How do you cover a patch of leucine, valine and tryptophan side chains while accommodating the polar groups that run between them? That is the problem a nanobody faces at this site on the Single Cache domain 2-containing protein from Rugamonas.

The target sequence, possibly one domain of the protein, is: MATGRRSALRRLMLAAAALAPALPLSAAPATTADNGTAERTLALVRRAVAHLQQVGPQRAFADFSDPRGAFVDGTLYIAVNDAVSGVNLAHGLTPKVVGNSLLELQDSDGVFVIKKLIAVGNSPNHRGWIEYKWPHPLSHQWQRKRAYTERVGGVLVTSGYFP

The starting nanobody is: EVQLVESGGGLVQPGGSLRLSCAASGFTSGVDAMAWFRQAPGKEREGVSGIIPILGAAYYADSVKGRFTISSDNAKNTVYLQMNSLRPEDTAVYYCARNSKGRISIDNPDDFDYWGKGTLVTVSS

Numbering runs sequentially along each chain and follows no antibody scheme. All structures here are computed, as is every verdict on whether binding improves, declines or holds, and nothing is measured.

At the start, the nanobody's CDR1 meets target Leu102, CDR2 reaches from target Val97 to Trp134 and Trp142, and CDR3 lies against target Gln106, Asp107 and Trp142. Each design is built on, and compared with, the best so far, which I call the template. Substitutions are always in the nanobody.

V31I/M34I, in CDR1, has a positive predicted effect. Ile31 keeps the contact valine makes with target Leu102 and also reaches target Asn100. Residue 34 has no steady target contact before or after, so the extra reach at 31 is the visible explanation, though an internal effect of Ile34 is possible. Both substitutions enter the template.

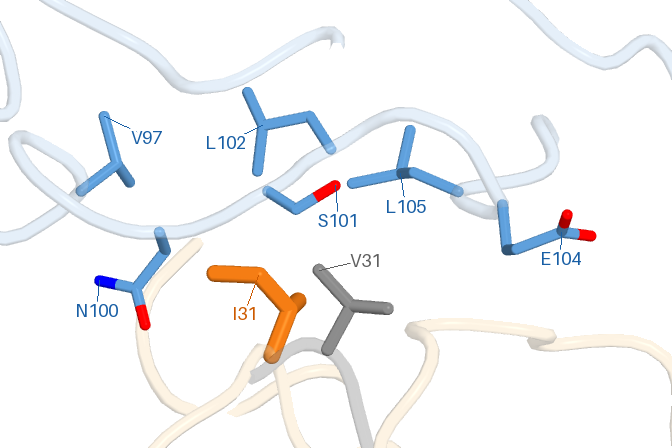
V31I is shown with the old side chain in gray, the new one in orange, and target residues including Val97, Asn100 and Leu102 in blue. In every panel, a dashed line is a polar contact in that particular model; the description keeps to bonds found in a majority of the models.

With L55Y/I104P, the modelled interaction gets much weaker. In CDR2, Tyr55 adds target Thr94, Val97 and Leu105 to leucine's contact with Trp134. In CDR3, Pro104 keeps target Trp142 and adds Asp107. These gains do not explain the result, although proline's backbone constraint or a poorly accommodated tyrosine hydroxyl might. The template is unchanged.

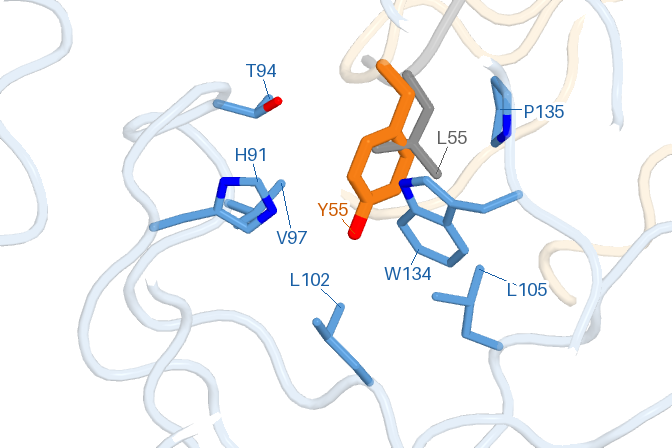
L55Y is shown among target Thr94, Val97, Leu105 and Trp134.

A33F/I104F makes the modelled interaction much stronger. Where Ile104 rests on target Trp142, Phe104 lies against target Leu102 and Leu105, a plausible match between a flat ring and an aliphatic surface. The nanobody also moves: Ile31 gains target Val97, Ile52 gains target Leu105, Ile54 trades target Lys96 for Thr94, and Ala57 leaves target Pro135. Phe33 in CDR1 has no steady target contact but could shape the loops, so the credit belongs to the pair. This design becomes the template.

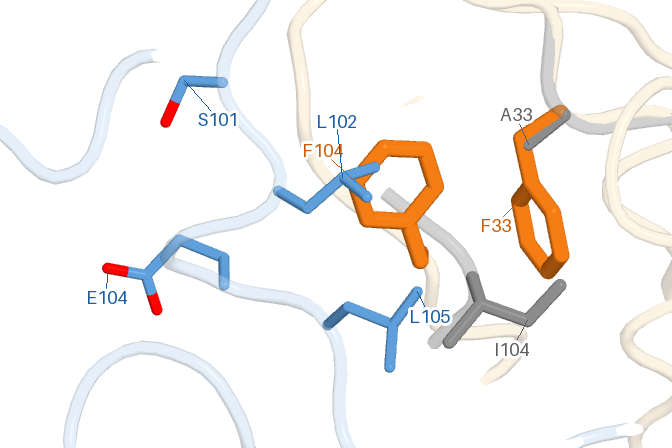
I104F and A33F appear with target Leu102 and Leu105, the old binder overlaid on the new pose.

For R103S/F104D, the predicted effect is strongly negative, and the nanobody cannot be placed reliably. Arg103 has no lasting target contact to lose, whereas Phe104 covers target Leu102 and Leu105. A carboxylate is costly to strip of water and gets nothing back from leucines, which makes Asp104 the likelier cause.

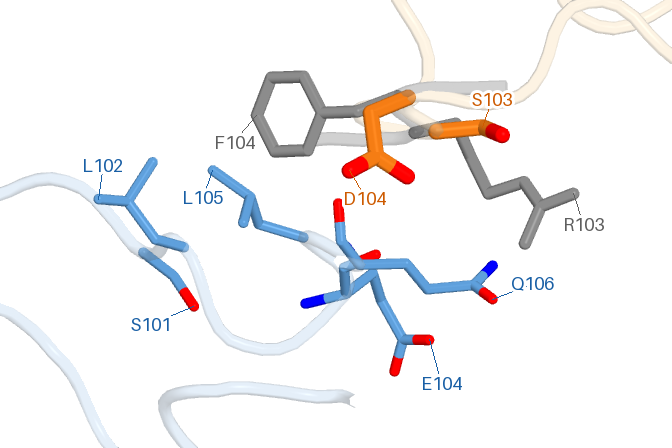
F104D and R103S are overlaid on the earlier pose beside target Leu102, Glu104 and Leu105.

Y59Q/F104V weakens the modelled interaction greatly. In the template, Tyr59 of CDR2 lies against target Trp142 and hydrogen bonds to the backbone of target Gln106. Gln59 keeps only the packing. The smaller Val104 leaves the target leucines for Trp142, and in the altered pose Ile54 loses target Thr94. Either substitution could be responsible.

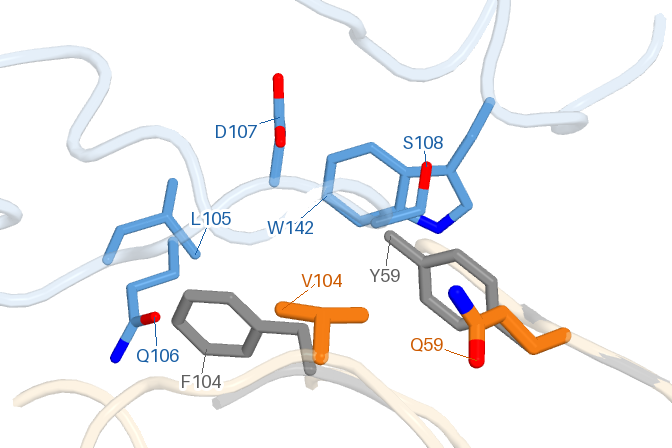
F104V and Y59Q appear with target Leu105, Gln106 and Trp142, the old binder overlaid on the new pose.

L55I/A58T leaves predicted binding about the same. Ile55 holds target Trp134 but gives up Thr94 and Leu102, and Ile31 loses target Val97. Thr58 preserves the hydrogen bond to target Trp142, which makes sense for a bond formed by the nanobody's backbone. The lost packing seems tolerable or compensated, and the template stays.

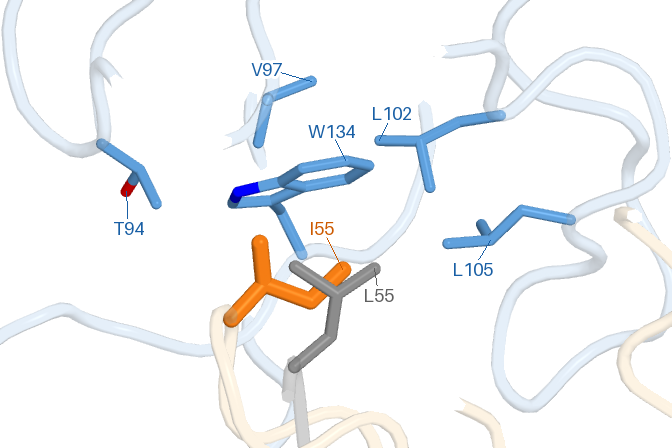
L55I is shown with target Thr94, Leu102 and Trp134.

The predicted effect of I31V/R103L is negative. Val31 still meets target Asn100 and Leu102 but falls short of Val97, while Leu103 only grazes target Glu104. Shortening residue 31 may cost useful packing, and replacing arginine with a nonpolar group near a glutamate may also hurt.

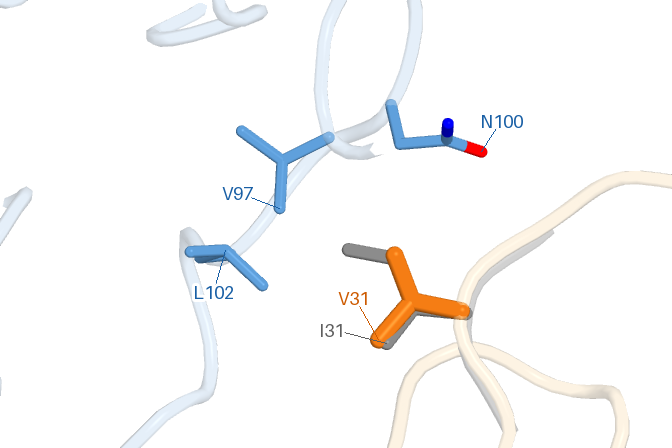
I31V appears with target Val97, Asn100 and Leu102, the old binder overlaid on the new pose.

Y59N/F104T gives a far weaker modelled interaction. Asn59 makes neither of tyrosine's contacts. Thr104 leaves the target leucines, hydrogen bonds to the backbone of target Gln106 and Asp107, and meets Trp142. As the nanobody resettles, CDR2 picks up other contacts, but Ile31 loses target Val97 and Asn100, and Ile52 loses target Leu105. The new hydrogen bonds apparently do not repay what is given up.

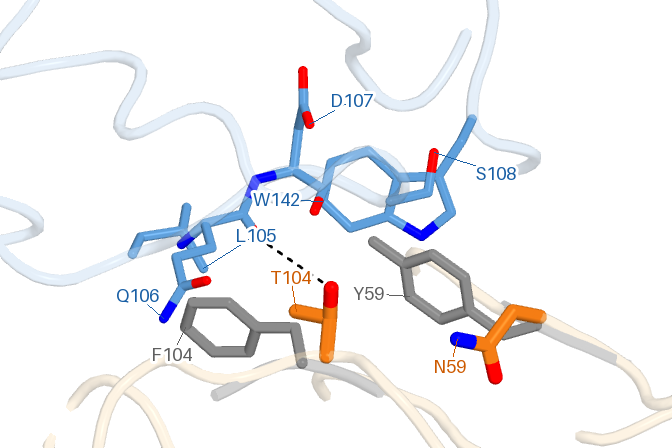
F104T and Y59N appear with target Gln106, Asp107 and Trp142, the old binder overlaid on the new pose.

With A58I/Y59I, the predicted effect is sharply negative. Ile58 touches target His140 but lacks the backbone hydrogen bond to Trp142. Ile59 still meets target Trp142, yet has no hydroxyl to offer target Gln106. The pose changes, adding some packing by Leu55 and Phe104 while taking some from Ile31 and Ile52. Keeping Phe104 is therefore not enough, and the CDR2 hydrogen bonds may help set the nanobody's position.

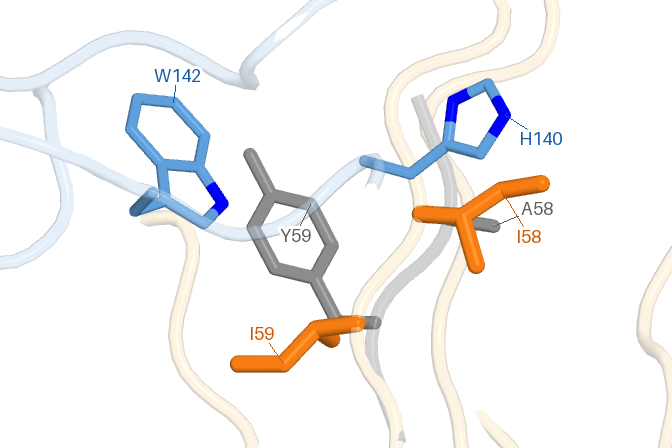
Y59I and A58I appear with target His140 and Trp142, the old binder overlaid on the new pose.

Under Y59H/F104L, the modelled interaction weakens a great deal. His59 gives up target Gln106, hydrogen bonds to target Trp142 and the His140 backbone, and lies against target Gln141 and Trp142. Leu104 moves to target Trp134 and Trp142, making a main-chain hydrogen bond with target Gln106. That looks productive, but Ile31, Ile52 and Ile54 lose target Val97, Leu105 and Thr94, respectively. I infer that covering the aliphatic patch is worth more than these new bonds.

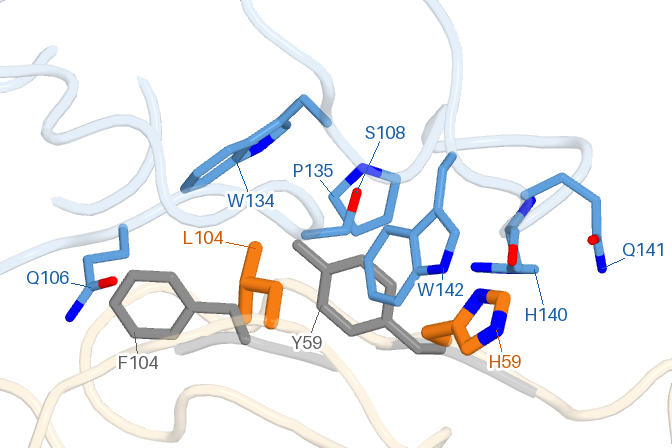
F104L and Y59H appear with target Gln106, Trp134, His140 and Trp142, the old binder overlaid on the new pose.

L55Q/A57E has a large negative predicted effect, and no dependable binding arrangement emerges. In the template, Leu55 nestles among target Thr94, Leu102 and Trp134, and Ala57 sits against target Trp142. An amide and a charge probably suit these largely nonpolar surroundings poorly.

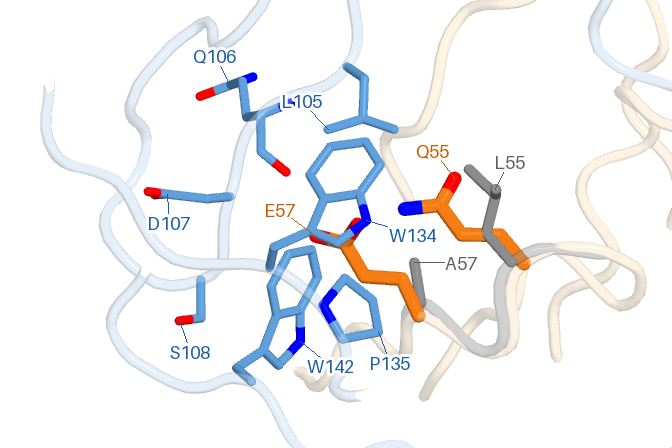
L55Q and A57E are overlaid on the earlier pose near target Trp134, Pro135 and Trp142.

I54G/F104S leaves the modelled interaction much weaker. Without a side chain, Gly54 only brushes target Thr94. Ser104 exchanges the ring's leucine packing for a hydrogen bond to the backbone of target Gln106. In the shifted pose, Arg103 forms a salt bridge with target Glu104 and Leu55 loses target Leu102. Polar gains again seem a poor trade for nonpolar coverage.

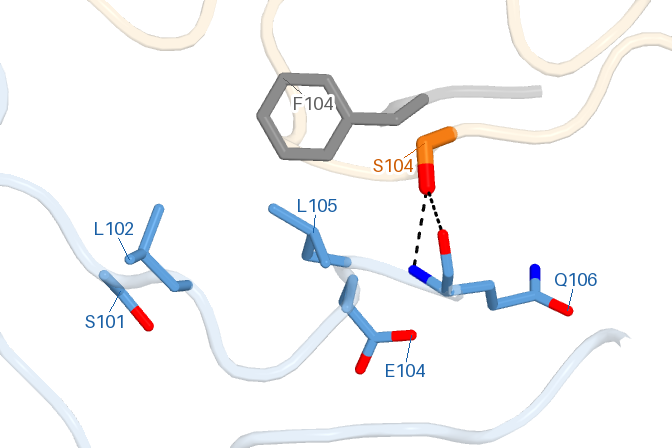
F104S is shown with target Leu102, Glu104, Leu105 and Gln106.

For A57G/F104L, the predicted effect is heavily negative. Gly57 lacks the methyl group that rests on target Trp142 and merely skims that area. Leu104 keeps target Leu105 but not Leu102. The nanobody moves, and Ile52 loses target Leu105 while Leu55 loses target Thr94 and Leu102. Hydrophobicity alone may not suffice at 104, although a more flexible CDR2 could also contribute.

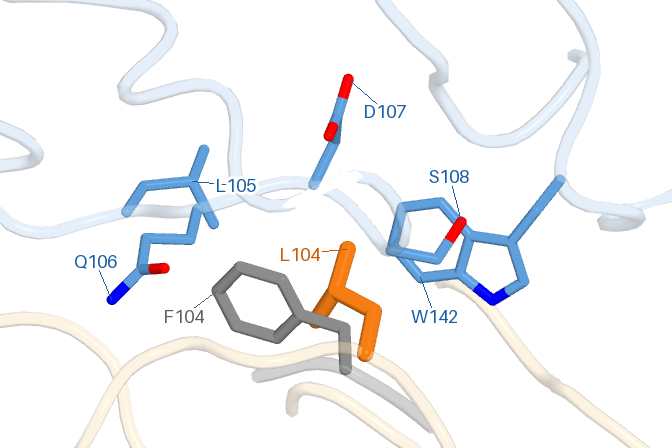
F104L appears with target Leu105, Gln106 and Trp142, the old binder overlaid on the new pose.

I54N/L55I greatly weakens the modelled interaction, leaving the nanobody's placement uncertain. In the template, both positions meet target Thr94, and Leu55 also reaches target Leu102 and Trp134. Since Ile55 is tolerated alongside Thr58, suspicion falls on the polar Asn54, or on disturbing both neighbours together.

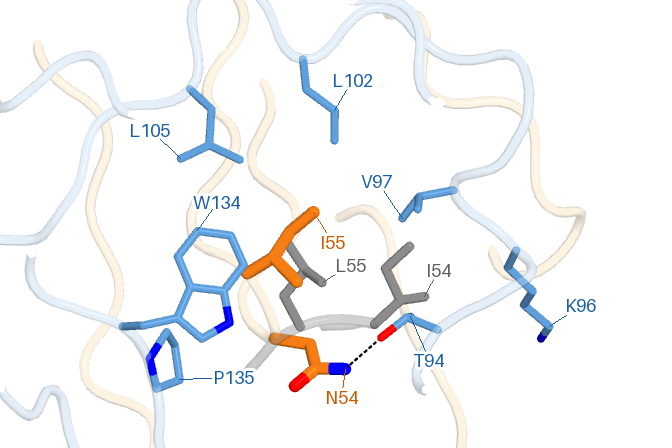
L55I and I54N are shown with target Thr94, Lys96, Val97 and Trp134.

With L55F/G56N, the predicted effect is roughly neutral. Phe55 retains leucine's partners and adds target Val97 and Leu105, while Asn56 settles against target His140, which glycine hardly reaches. There appears to be room for a ring at 55, but the added contacts bring no clear benefit, so the template is kept.

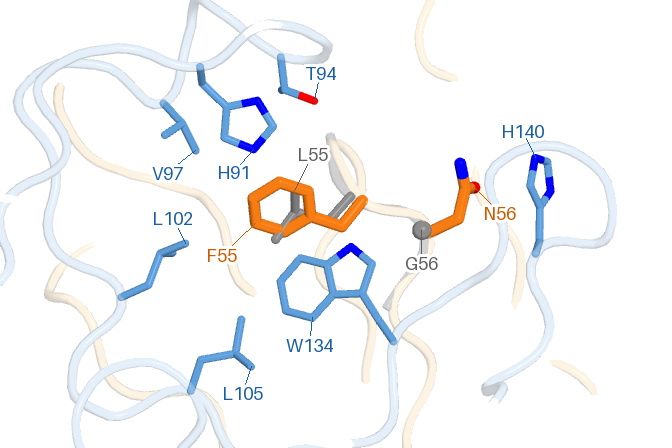
L55F and G56N are shown with target Val97, Leu105, Trp134 and His140.

L55G/A57P makes the modelled interaction far weaker, with no trustworthy pose to inspect. Glycine removes the side chain that fills the space between target Thr94, Leu102 and Trp134, and proline constrains the loop beside target Trp142. Lost packing and a distorted CDR2 are both plausible causes.

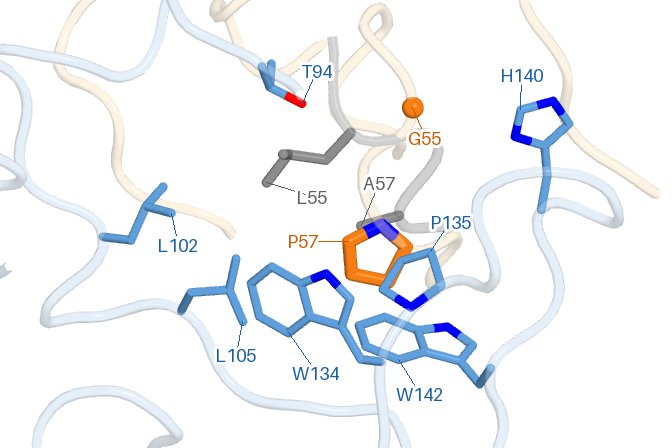
L55G and A57P are overlaid on the earlier pose near target Leu102, Trp134 and Trp142.

The predicted effect of A58T/G102L is strongly negative. Thr58 keeps its backbone hydrogen bond to target Trp142, and the new CDR3 leucine makes only glancing contact with target Ser101 and Glu104. Elsewhere, Ile54 gains target Lys96 and Leu55 loses target Trp134. These changes hardly explain so large a drop. Because Thr58 is tolerated alongside Ile55, CDR3 may need glycine's small size or backbone freedom at 102.

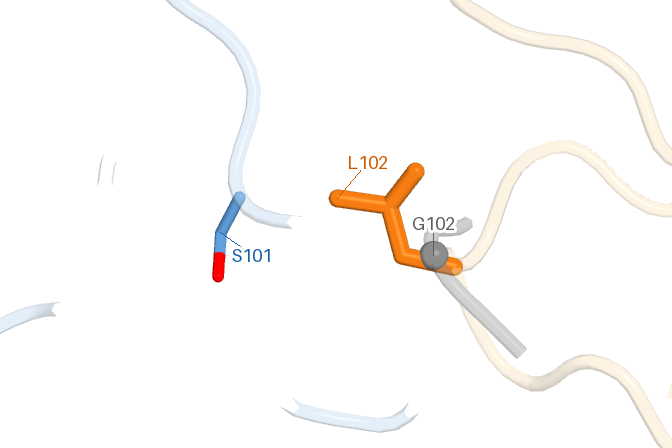
G102L is shown beside target Ser101.

The best design overall carries V31I/A33F/M34I/I104F. Its predicted binding is far stronger than that of the starting nanobody, and its interface is modelled with confidence.

Its sequence is: EVQLVESGGGLVQPGGSLRLSCAASGFTSGIDFIAWFRQAPGKEREGVSGIIPILGAAYYADSVKGRFTISSDNAKNTVYLQMNSLRPEDTAVYYCARNSKGRFSIDNPDDFDYWGKGTLVTVSS

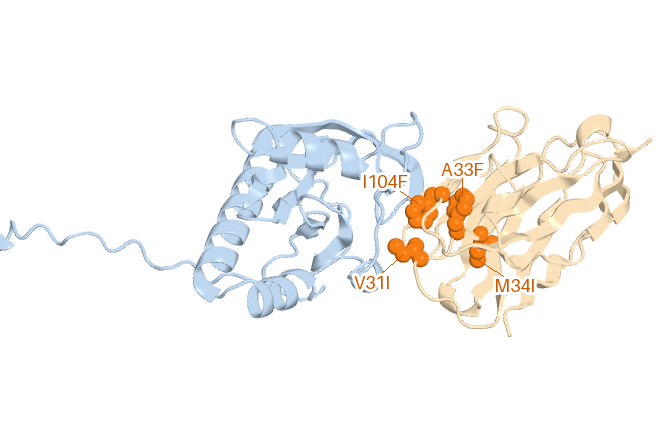
The whole final complex has the target in pale blue and the nanobody in pale orange, with side chains that differ from the start as orange spheres.

For this target, the predictions favor nonpolar coverage of Val97, Leu102 and Leu105, supplied by the nanobody's Ile31, Ile52 and aromatic Phe104. Every design that replaces Phe104 fares much worse, though each also carries another substitution. Phe33 and Ile34 accompany the gains, but their own contributions are unresolved.

In CDR2, the predictions favor a hydrophobic residue at 54 against target Thr94, and leucine at 55 against target Trp134, with isoleucine or phenylalanine tolerated there in some pairings. Around target Trp142, they favor a small Ala57, a backbone hydrogen bond from residue 58, and Tyr59, which combines ring packing with a hydrogen bond to the backbone of target Gln106.

They argue against polar or charged groups at nanobody positions 54, 55, 57 and 104, against glycine or proline at those packing positions, and probably against bulk at nanobody position 102. Extra hydrogen bonds or a salt bridge do not rescue predicted binding in designs that give up coverage of the target's leucines.